Designing a minibinder for a bacterial carboxymuconolactone decarboxylase-like domain protein

The target is a carboxymuconolactone decarboxylase-like domain-containing protein from Bacteria, and the binder is a 90-residue helical minibinder. All structures and outcomes on this page, good or bad, are computed, not measured.

Target sequence: MKLQAAVVALLALMAMPSARTEESVAMTGSKPALTSADVRKVAPVLEAYTQNRLLGDVWKRPGLAPRDRSIVTLAALIARNQPIEMPYHFNLALDNGVKPREISEIITHLAFYAGWANAMSAVAVARDVFAARNIGAGELPAVSVTPLPLDEAAEAQRAAFVQEQFGASFPGVVQYTTDVLFRDLWLRPDLAPRDRSLVTVSALIANGQMAQLTPHLNRAMDNGLTQTEASEAITQLAFYVGWPNVFSAMPVAKDVFAKRPR

Starting design: SRRGFGLSEDEKLRLFFIMMDMFSREGGFEDEYREFVRALFDDDDDKFRDAERALRRLLREIAGNSREIDDQLDVLFRRLRRFRREFRRR

Here is the predicted structure of the unmutated complex.
């Protein structure tokens, strides 16, 4: 109680400009576009729900680590192009242990699953966040990497199915699905397969793409996402992508869970 | 002469270190604070980044989980990183 107040006072003091105006340049890099005070002035009940239910309750739930909640939340914000909230959640993700190289891979991944322009919007926000934290090129993925091992038999089956169904009509999409997505992007090591799947599932739910949810949720669980973690990711998403999108996802996820071995 | 109000950058940093030494004892996080101070003067950037993350998380746990606190923490650690860079140049 007394310690909390003293720490808050110290942080406020350290945030104030220094005498002789040395601070003017240092203050520009990471200020959020929207403050808690701004929210209270317009929607005080939203601020109360944000503090008490979202940040004070949902983020503290067991069953999904804070790091993974940050991955889910970032994927949703990027997939829906929500830049106002991105600086806060990039910073929280870094604090929760998401590495800069992992954030870079999440943005890259979502260029393919949520659109190139949405990924570029996330780059603009992450650029400023990384600059404010002095995160440099050495903490980012190399362009050329040693790929993760590929299950050649499973990939051959996936590629054959897609070739059979779509190869005659859509040879370009089929080619890049094999060459770029499953033989390059998904094999990049700086974001683990389980985490790439969590990002993919979160983005699909965020954008209401239920037809793609079943195969990607199965892939996520094959890559090590537990049923409890998937359930908690969907709980998290209700607050970031809206209740109707989550209620559309829940029957699909329930069916996946029911059909899997325990 | 009187210059107005506020603290210089050096005075703020000195106050921060004095108060944090006291808070770490009162709050039972002396080891985390001591590791941060050690890392601040260490050339190993990865060690410093890990220590920064740990101390930042602790201060958020104590001070509260709000956007206002996160913004203040951003400014604090930007000052500390600048201080570290200036120390290393010498």
């Amino acid at each position: 109680m007394k310690l909390q107040a003293a720490v808050v006072a110290l942080l406020a003091l350290m945030a104030m400009p220094s005498a002789r105006t040395e601070e003017s340049v240092a203050m520009t890099g990471s200020k959020p576009a929207l403050t808690s005070a701004d929210v209270r002035k317009v929607a005080p009940v939203l601020e109360a729900y944000t503090q008490n239910r979202l940040l004070g309750d949902v983020w503290k739930r067991p069953g999904l680590a804070p790091r993974d909640r940050s991955i889910v939340t970032l994927a949703a914000l990027i997939a829906r192009n929500q830049p106002i909230e991105m600086p806060y959640h990039f910073n929280l993700a870094l604090d929760n242990g998401v590495k800069p190289r992992e954030i870079s891979e999440i943005i890259t991944h979502l260029a393919f699953y949520a659109g190139w322009a949405n990924a570029m919007s996330a780059v603009a926000v992450a650029r400023d966040v990384f600059a404010a934290r002095n995160i440099g090129a050495g903490e980012l993925p190399a362009v050329s990497v040693t790929p993760l091992p590929l299950d050649e038999a499973a990939e051959a089956q996936r590629a054959a199915f897609v070739q059979e169904q779509f190869g005659a009509s859509f040879p370009g999409v089929v080619q890049y699905t094999t060459d770029v997505l499953f033989r390059d992007l998904w094999l990049r090591p700086d974001l683990a397969p389980r985490d790439r799947s969590l990002v993919t599932v979160s983005a699909l739910i965020a954008n209401g793409q239920m037809a793609q949810l079943t195969p990607h949720l199965n892939r996520a669980m094959d890559n090590g996402l537990t049923q409890t973690e998937a359930s908690e990711a969907i709980t998290q998403l209700a607050f970031y992508v809206g209740w109707p999108n989550v209620f559309s996802a829940m029957p699909v996820a329930k069916d996946v869970f029911a059909k899997r071995p325990r | 002469s009187r210059r107005g109000f506020g603290l210089s950058e050096d005075e703020k940093l000195r106050l921060f270190f004095i108060m944090m030494d006291m808070f770490s004892r009162e709050g039972g996080f002396e080891d985390e604070y001591r590791e941060f101070v050690r890392a601040l003067f260490d050339d190993d950037d990865d060690k410093f980044r890990d220590a920064e993350r740990a101390l930042r998380r602790l201060l958020r746990e104590i001070a509260g989980n709000s956007r206002e606190i996160d913004d203040q923490l951003d400014v604090l650690f930007r000052r500390l990183r600048r201080f570290r860079r200036e120390f290393r140049r010498r």

The starting design lies mainly along the target's first helix, a greasy stretch running from L3 to A15. From binder helix 1, F16, M19, M20 and F23 cover target residues L3, A6, V7, L10 and M14, while K12 reaches the backbone where that helix ends, around L13 to P17. Binder helix 4 covers the other flank, with I69, Q72, L73, V75 and L76 against target L11, A12, M14 and A15. Binder helix 3 is more charged: R56 and R60 form salt bridges with target D95, and R49 pairs with target E139. The loop between helices 3 and 4 sits near target Q51, L55 and Y88. The starting design is the first current lead, and each variant below is built on the lead of its moment.

The variant E9K/L59W/R81G is predicted to underperform the starting design, which stays the current lead. In the lead, E9 on helix 1 hydrogen-bonds to target S18, L59 on helix 3 lightly touches V7, and R81 on helix 4 bonds to the backbone of A132 and rests on R133. The model does not settle on a placement for the variant, so its new contacts cannot be read. Glycine has no side chain to replace what R81 does, which may be part of the loss.

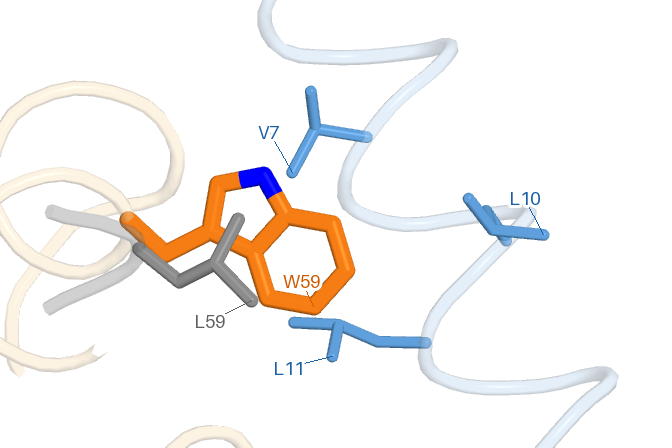
Close-up of L59W, with the old side chain in gray, the new one in orange and target residues V7, L10 and L11 in blue. The close-ups each come from a single predicted structure, whose polar contacts are dashed; the text goes by what most predictions agree on, which may be fewer bonds.

For the variant E26D/A63N, predicted affinity for the target is lower than the current lead's, and neither edit is kept. E26, on helix 1, lies against target L3, and A63, on helix 3, makes a hydrogen bond from its backbone to Q4. Again the modelled pose is too uncertain to show what replaces these contacts. Aspartate is shorter than glutamate, so it may reach L3 less well, but the two edits cannot be separated.

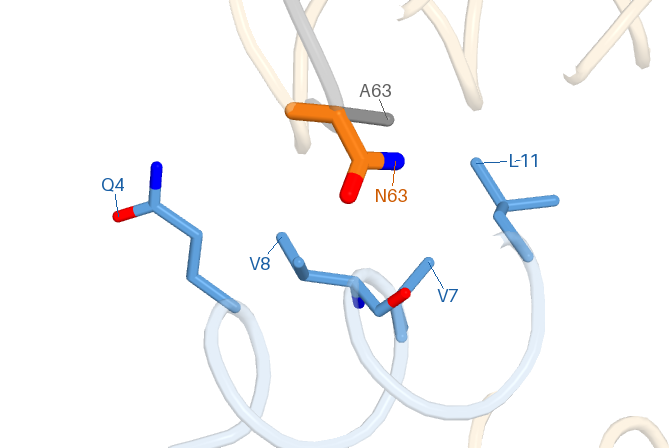
Close-up of A63N beside target residues Q4, V7, V8 and L11.

For binding to the target, N65W/R81I is predicted to be beneficial, and it becomes the current lead. N65, in the loop before helix 4, only grazes target Q51, L55 and Y88. W65 instead lies against L55, W59 and L92 and hydrogen-bonds to Y88. I81 gives up the bond to the backbone of A132 but still rests on R133. Elsewhere, binder E52 gains a salt bridge with R133, and R78 gains contact with A132. A likely reason is that a large aromatic side chain suits the greasy and aromatic residues around position 65, though R81I may also contribute.

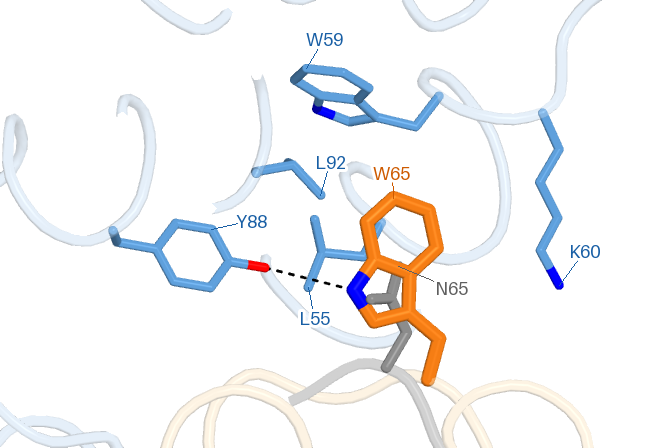
Close-up of N65W with target residues L55, W59, K60, Y88 and L92.

F23I/Q72T/R78I, applied to the current lead, is modelled to yield a looser binder of the target, so the lead is unchanged. F23 on helix 1 touches target L3, A6, V7 and L10; Q72 on helix 4 covers L11, A12 and A15; R78, further along helix 4, rests on A132. The variant's own pose is not dependable, so the fate of these contacts is unknown. All three replacements are smaller, and reduced coverage is a plausible cause.

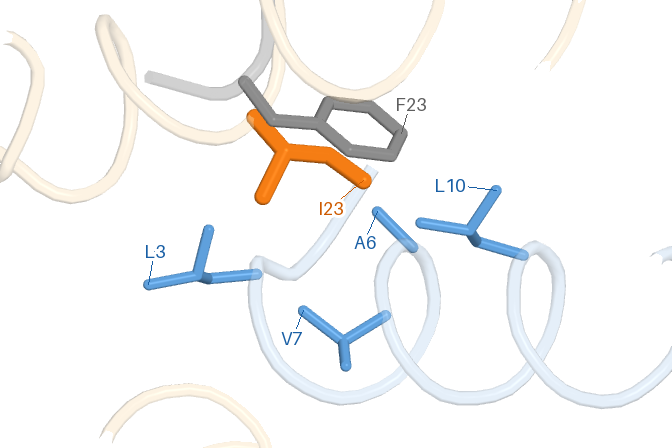
Close-up of F23I against target residues L3, A6, V7 and L10.

For the binder carrying I62L/A63I/E68Q, association with the target is predicted to be disfavored relative to the current lead, which stands. On helix 3, L62 keeps V7 but loses L3, while I63 trades the backbone hydrogen bond to Q4 for contact with Q4, V7 and V8. On helix 4, E68 has a salt bridge with target R40 and a backbone hydrogen bond to S36; Q68 merely brushes S36. Nearby, R67 gains a bond to the backbone of L34, but I69 loses L11. Glutamine is neutral and cannot replace the salt bridge, which may explain part of the drop.

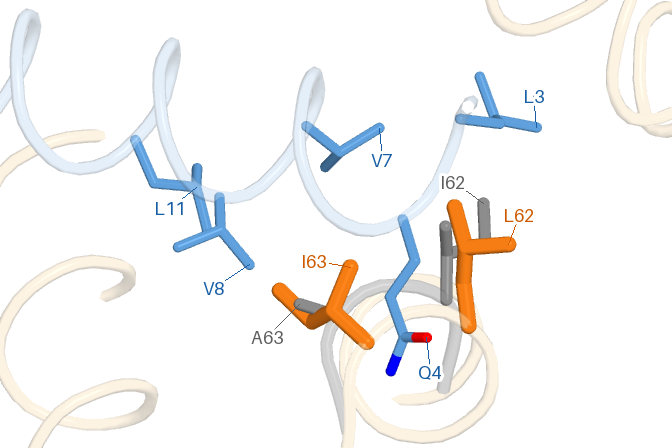
Close-up of A63I and I62L with target residues L3, Q4, V7, V8 and L11.

The variant K12R/D74N is predicted to outperform the current lead and takes its place. K12, on helix 1, bonds to the backbone of target L13 and M16 and lies on M14. R12 keeps all of that, adds a bond to the backbone of P17 and also covers M16. On helix 4, D74 only skims N91, whereas N74 rests firmly against it. Arginine can form more hydrogen bonds than lysine, which probably helps at this end of the target helix, but D74N may share the gain.

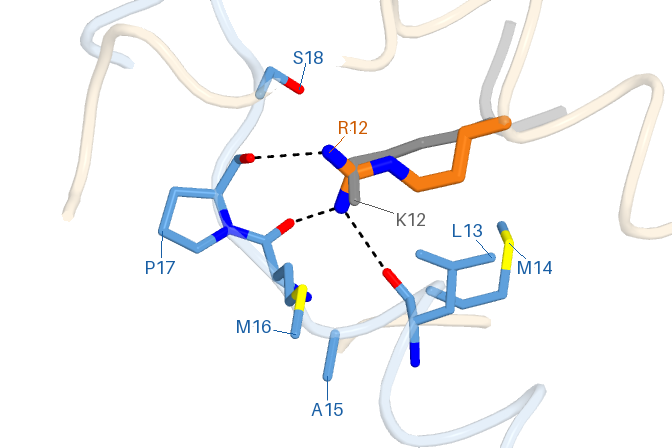
Close-up of K12R near target residues L13, M14, A15, M16, P17 and S18.

For the variant F23I/D71M, predicted affinity for the target is lower than the current lead's, so both edits are dropped. I23 still touches target A6, V7 and L10 but no longer L3. On helix 4, D71 has light contact with L34, T35 and Y88, and M71 holds none of them steadily. L59 gains V7, while Q72 loses A12. Isoleucine is smaller than phenylalanine, which fits the lost contact with L3.

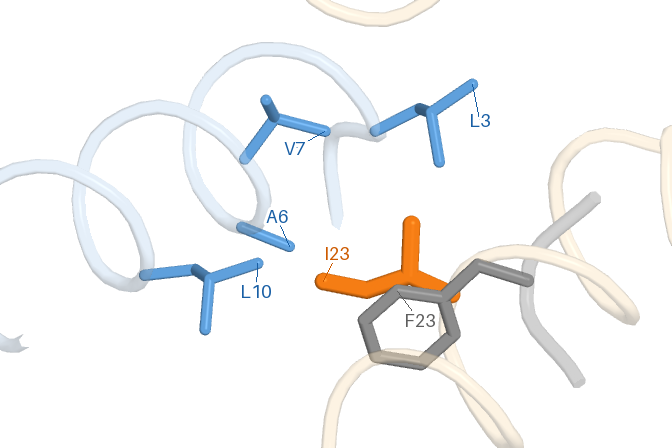
Close-up of F23I, here alongside D71M, with target residues L3, A6, V7 and L10.

For binding to the target, E52M/R85M is predicted to be detrimental, and the current lead remains. E52, on helix 3, forms a salt bridge with target R133; M52 has no lasting contact. Near the end of helix 4, R85 lightly touches N134, and M85 rests on it more fully. W65 also gains K60, but R49 loses its bond to the backbone of R133. Methionine carries no charge to pair with R133, a likely cost that the extra contacts do not seem to repay.

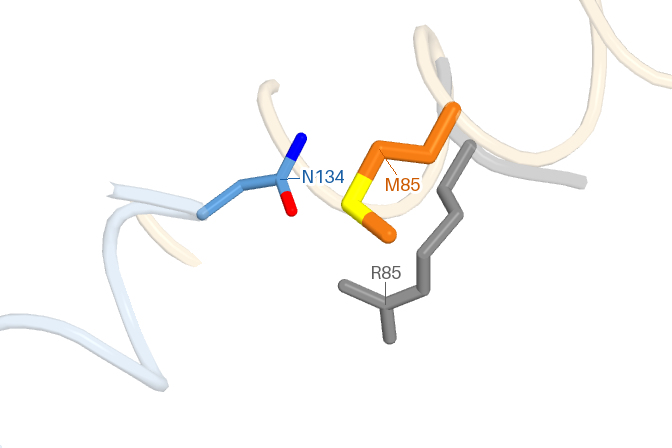
Close-up of R85M beside target residue N134.

G4V/E26M/R56N, applied to the current lead, is modelled to yield a far looser binder of the target, and the lead holds. G4, in the loop before helix 1, has no steady contact to lose. E26 lies against target L3, and R56 on helix 3 forms a salt bridge with D95 despite sitting near the like-charged R133. No trustworthy pose emerges for the variant. Asparagine is neutral and cannot form that salt bridge, a plausible contributor among three edits.

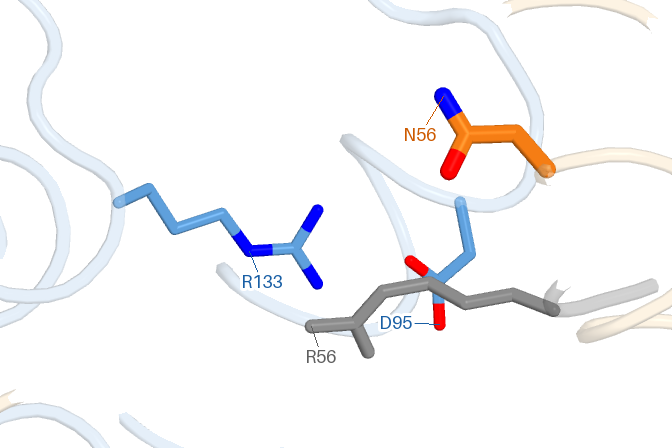
Close-up of R56N, with the variant laid onto the earlier design's pose, beside target residues D95 and R133.

For the binder carrying E52S/A63E/L76F, association with the target is predicted to be strongly disfavored relative to the current lead, which is kept. E52 pairs with target R133, A63 hydrogen-bonds to Q4 through its backbone, and L76 on helix 4 lies on M14. The variant's placement is unresolved, so none of the new side chains can be judged directly. Serine, like any neutral residue, cannot form the salt bridge with R133, which may account for some of the loss.

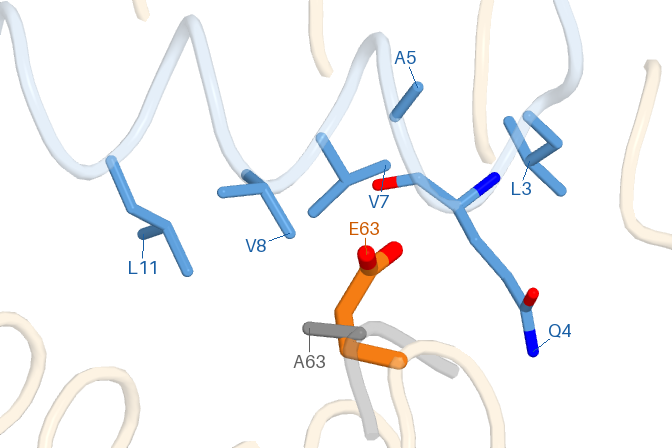
Close-up of A63E with target residues L3, Q4, A5, V7, V8 and L11.

The variant L59I/V75I is predicted to fall far short of the current lead, which is retained. L59 on helix 3 lightly touches target V7 and L11, and I59 sits more firmly on L11. On helix 4, residue 75 stays on A15 whether valine or isoleucine. R49 even gains a bond to the backbone of N134, and R57 one to the backbone of D95. These contacts do not explain so large a drop.

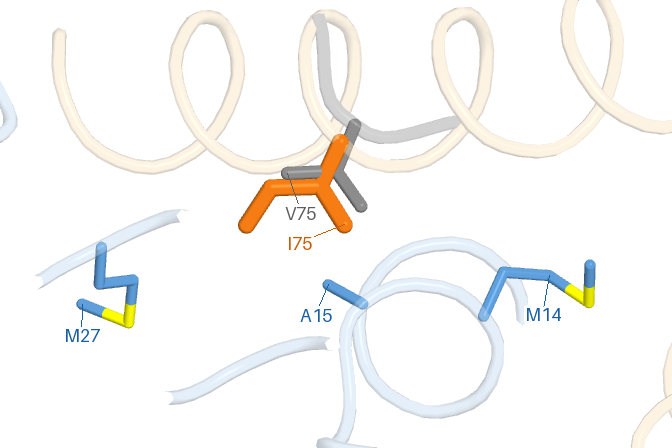
Close-up of V75I near target residues M14, A15 and M27.

For the variant R60K/I69V, predicted affinity for the target is far lower than the current lead's, so neither edit is carried forward. R60, on helix 3, forms a salt bridge with target D95; K60 of the binder only grazes L92. On helix 4, I69 lies on L11, and V69 barely reaches it. Binder W65 gains target K60 but loses L92, R49 loses the backbone of R133, and Q72 loses A12. Valine is smaller than isoleucine, which fits the weaker hold on L11, and the lost salt bridge may matter too.

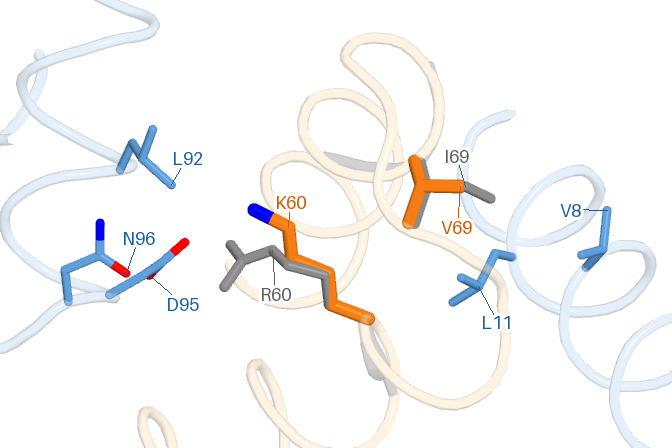
Close-up of R60K and I69V with target residues V8, L11, L92, D95 and N96.

For binding to the target, R56W/S66Q is predicted to be strongly detrimental, leaving the current lead in place. W56 touches target N91, D95 and R133 and hydrogen-bonds to D95, but the salt bridge of R56 is gone. In the loop, S66 only brushes Q51 and L55, while Q66 rests on S36. The variant also loses the salt bridge between E52 and R133 and the bond from R49 to the backbone of R133. Tryptophan offers more surface but no positive charge for D95, a likely reason for the loss.

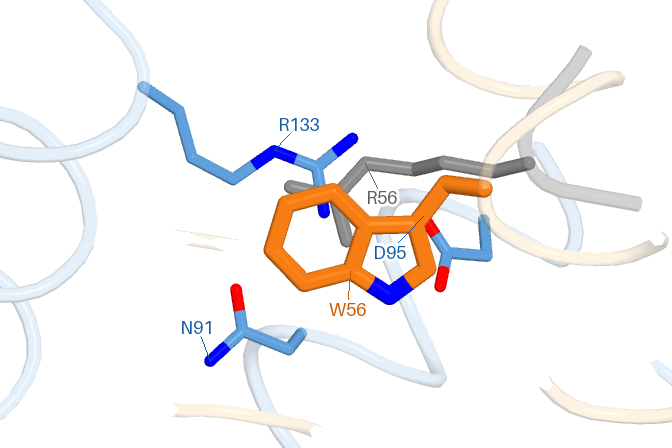
Close-up of R56W with target residues N91, D95 and R133.

E26F/L59Y, applied to the current lead, is modelled to yield a much looser binder of the target, and the lead is unchanged. E26 lies against target L3 from helix 1, and L59 lightly touches V7 and L11 from helix 3. The model gives no reliable view of either aromatic replacement, so the contacts cannot explain the result. Tyrosine's extra bulk and polar group may fit poorly beside V7 and L11, but this is only a possibility.

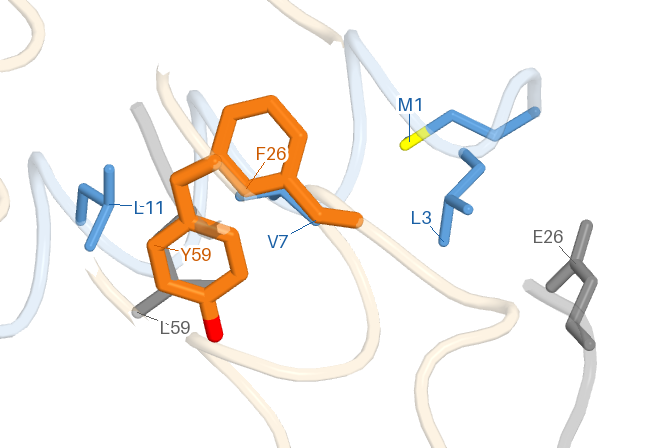
Close-up of L59Y and E26F, with the variant laid onto the earlier design's pose, near target residues M1, L3, V7 and L11.

For the binder carrying S66T/R67Y/D71Q, association with the target is predicted to be favored over the current lead, and it becomes the new one. T66, in the loop, now rests on target S36. At the start of helix 4, R67 has a salt bridge with E85 and contact with Y88; Y67 exchanges the salt bridge for a hydrogen bond to E85 and spreads over L34, T35, E85 and Y88. Q71 bonds to the backbone of L34, which D71 only grazes. R53, R57 and R60 gain contacts around L92 to D95, while A63 loses its bond to Q4 and D70 its bond to Y88. Tyrosine combines an aromatic ring with a polar group, which seems to suit this mixed patch, though the three edits are not separated.

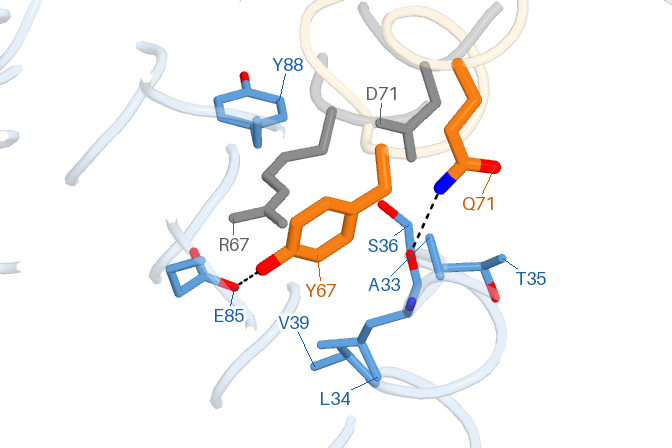
Close-up of R67Y and D71Q with target residues A33, L34, T35, S36, V39, E85 and Y88.

The variant R12L/R49D/W65N is predicted to perform far worse than the current lead, which stays. L12 touches target L13 and M14 but loses the hydrogen bonds to the backbone of L13 and M16. D49, on helix 3, sits near the like-charged E139, where R49 has a salt bridge as well as bonds to the backbone of R133 and N134. N65 still bonds to Y88 but loses L55, W59 and L92. The reversed charge beside E139 is a likely cost, though any of the three edits could weigh heavily.

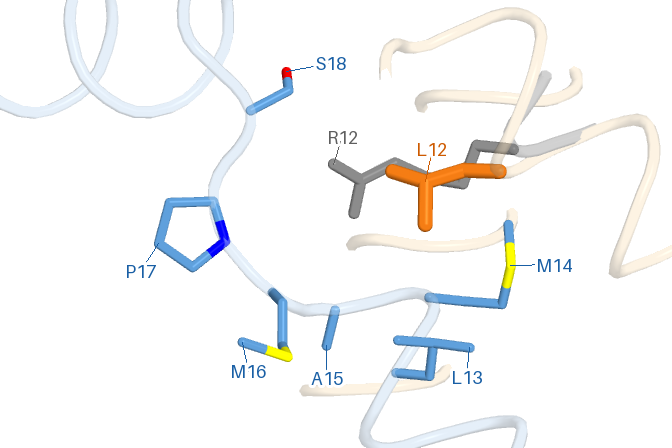
Close-up of R12L near target residues L13, M14, A15, M16, P17 and S18.

The overall best is therefore the lead that carries N65W/R81I, K12R/D74N and S66T/R67Y/D71Q together. It is predicted to bind far better than the starting design, with a confidently modelled interface.

Final design: SRRGFGLSEDERLRLFFIMMDMFSREGGFEDEYREFVRALFDDDDDKFRDAERALRRLLREIAGWTYEIDQQLNVLFRRLIRFRREFRRR

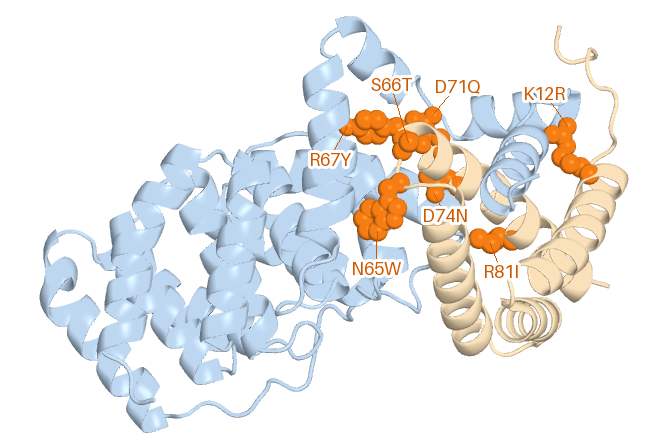
The whole final complex, with the target in pale blue, the binder in pale orange and the side chains that differ from the start shown as orange spheres.

Taken together, the predictions favor a binder that covers the target's first helix with greasy side chains and meets its charged edges with opposite charges. On helix 1, F23 looks worth keeping: isoleucine there appears only in weaker variants, always with other edits. Position 12 favors a long, positive side chain that reaches the backbone where the target helix ends, with arginine in the lead and leucine in a much weaker variant. On helix 4, I69, L73, V75 and L76 supply the greasy contacts with L11, M14 and A15.

On helix 3, the predictions favor arginine at 49, 56 and 60, facing E139 and D95, and glutamate at 52, facing R133. Neutral replacements at 52 and 56, a reversed charge at 49 and even lysine at 60 all occur in weaker variants. In and after the loop, tryptophan at 65 suits L55, W59 and L92, and tyrosine at 67 suits the mixed patch of L34, T35, E85 and Y88.

Positions 26, 59 and 63 call for caution. Every replacement tried there falls in a weaker variant, although never alone, and the contacts do not show why. What to avoid, on these predictions, is trimming the large side chains over the first helix, removing charges that pair with D95, R133 or E139, and assuming that added contact makes up for a lost salt bridge.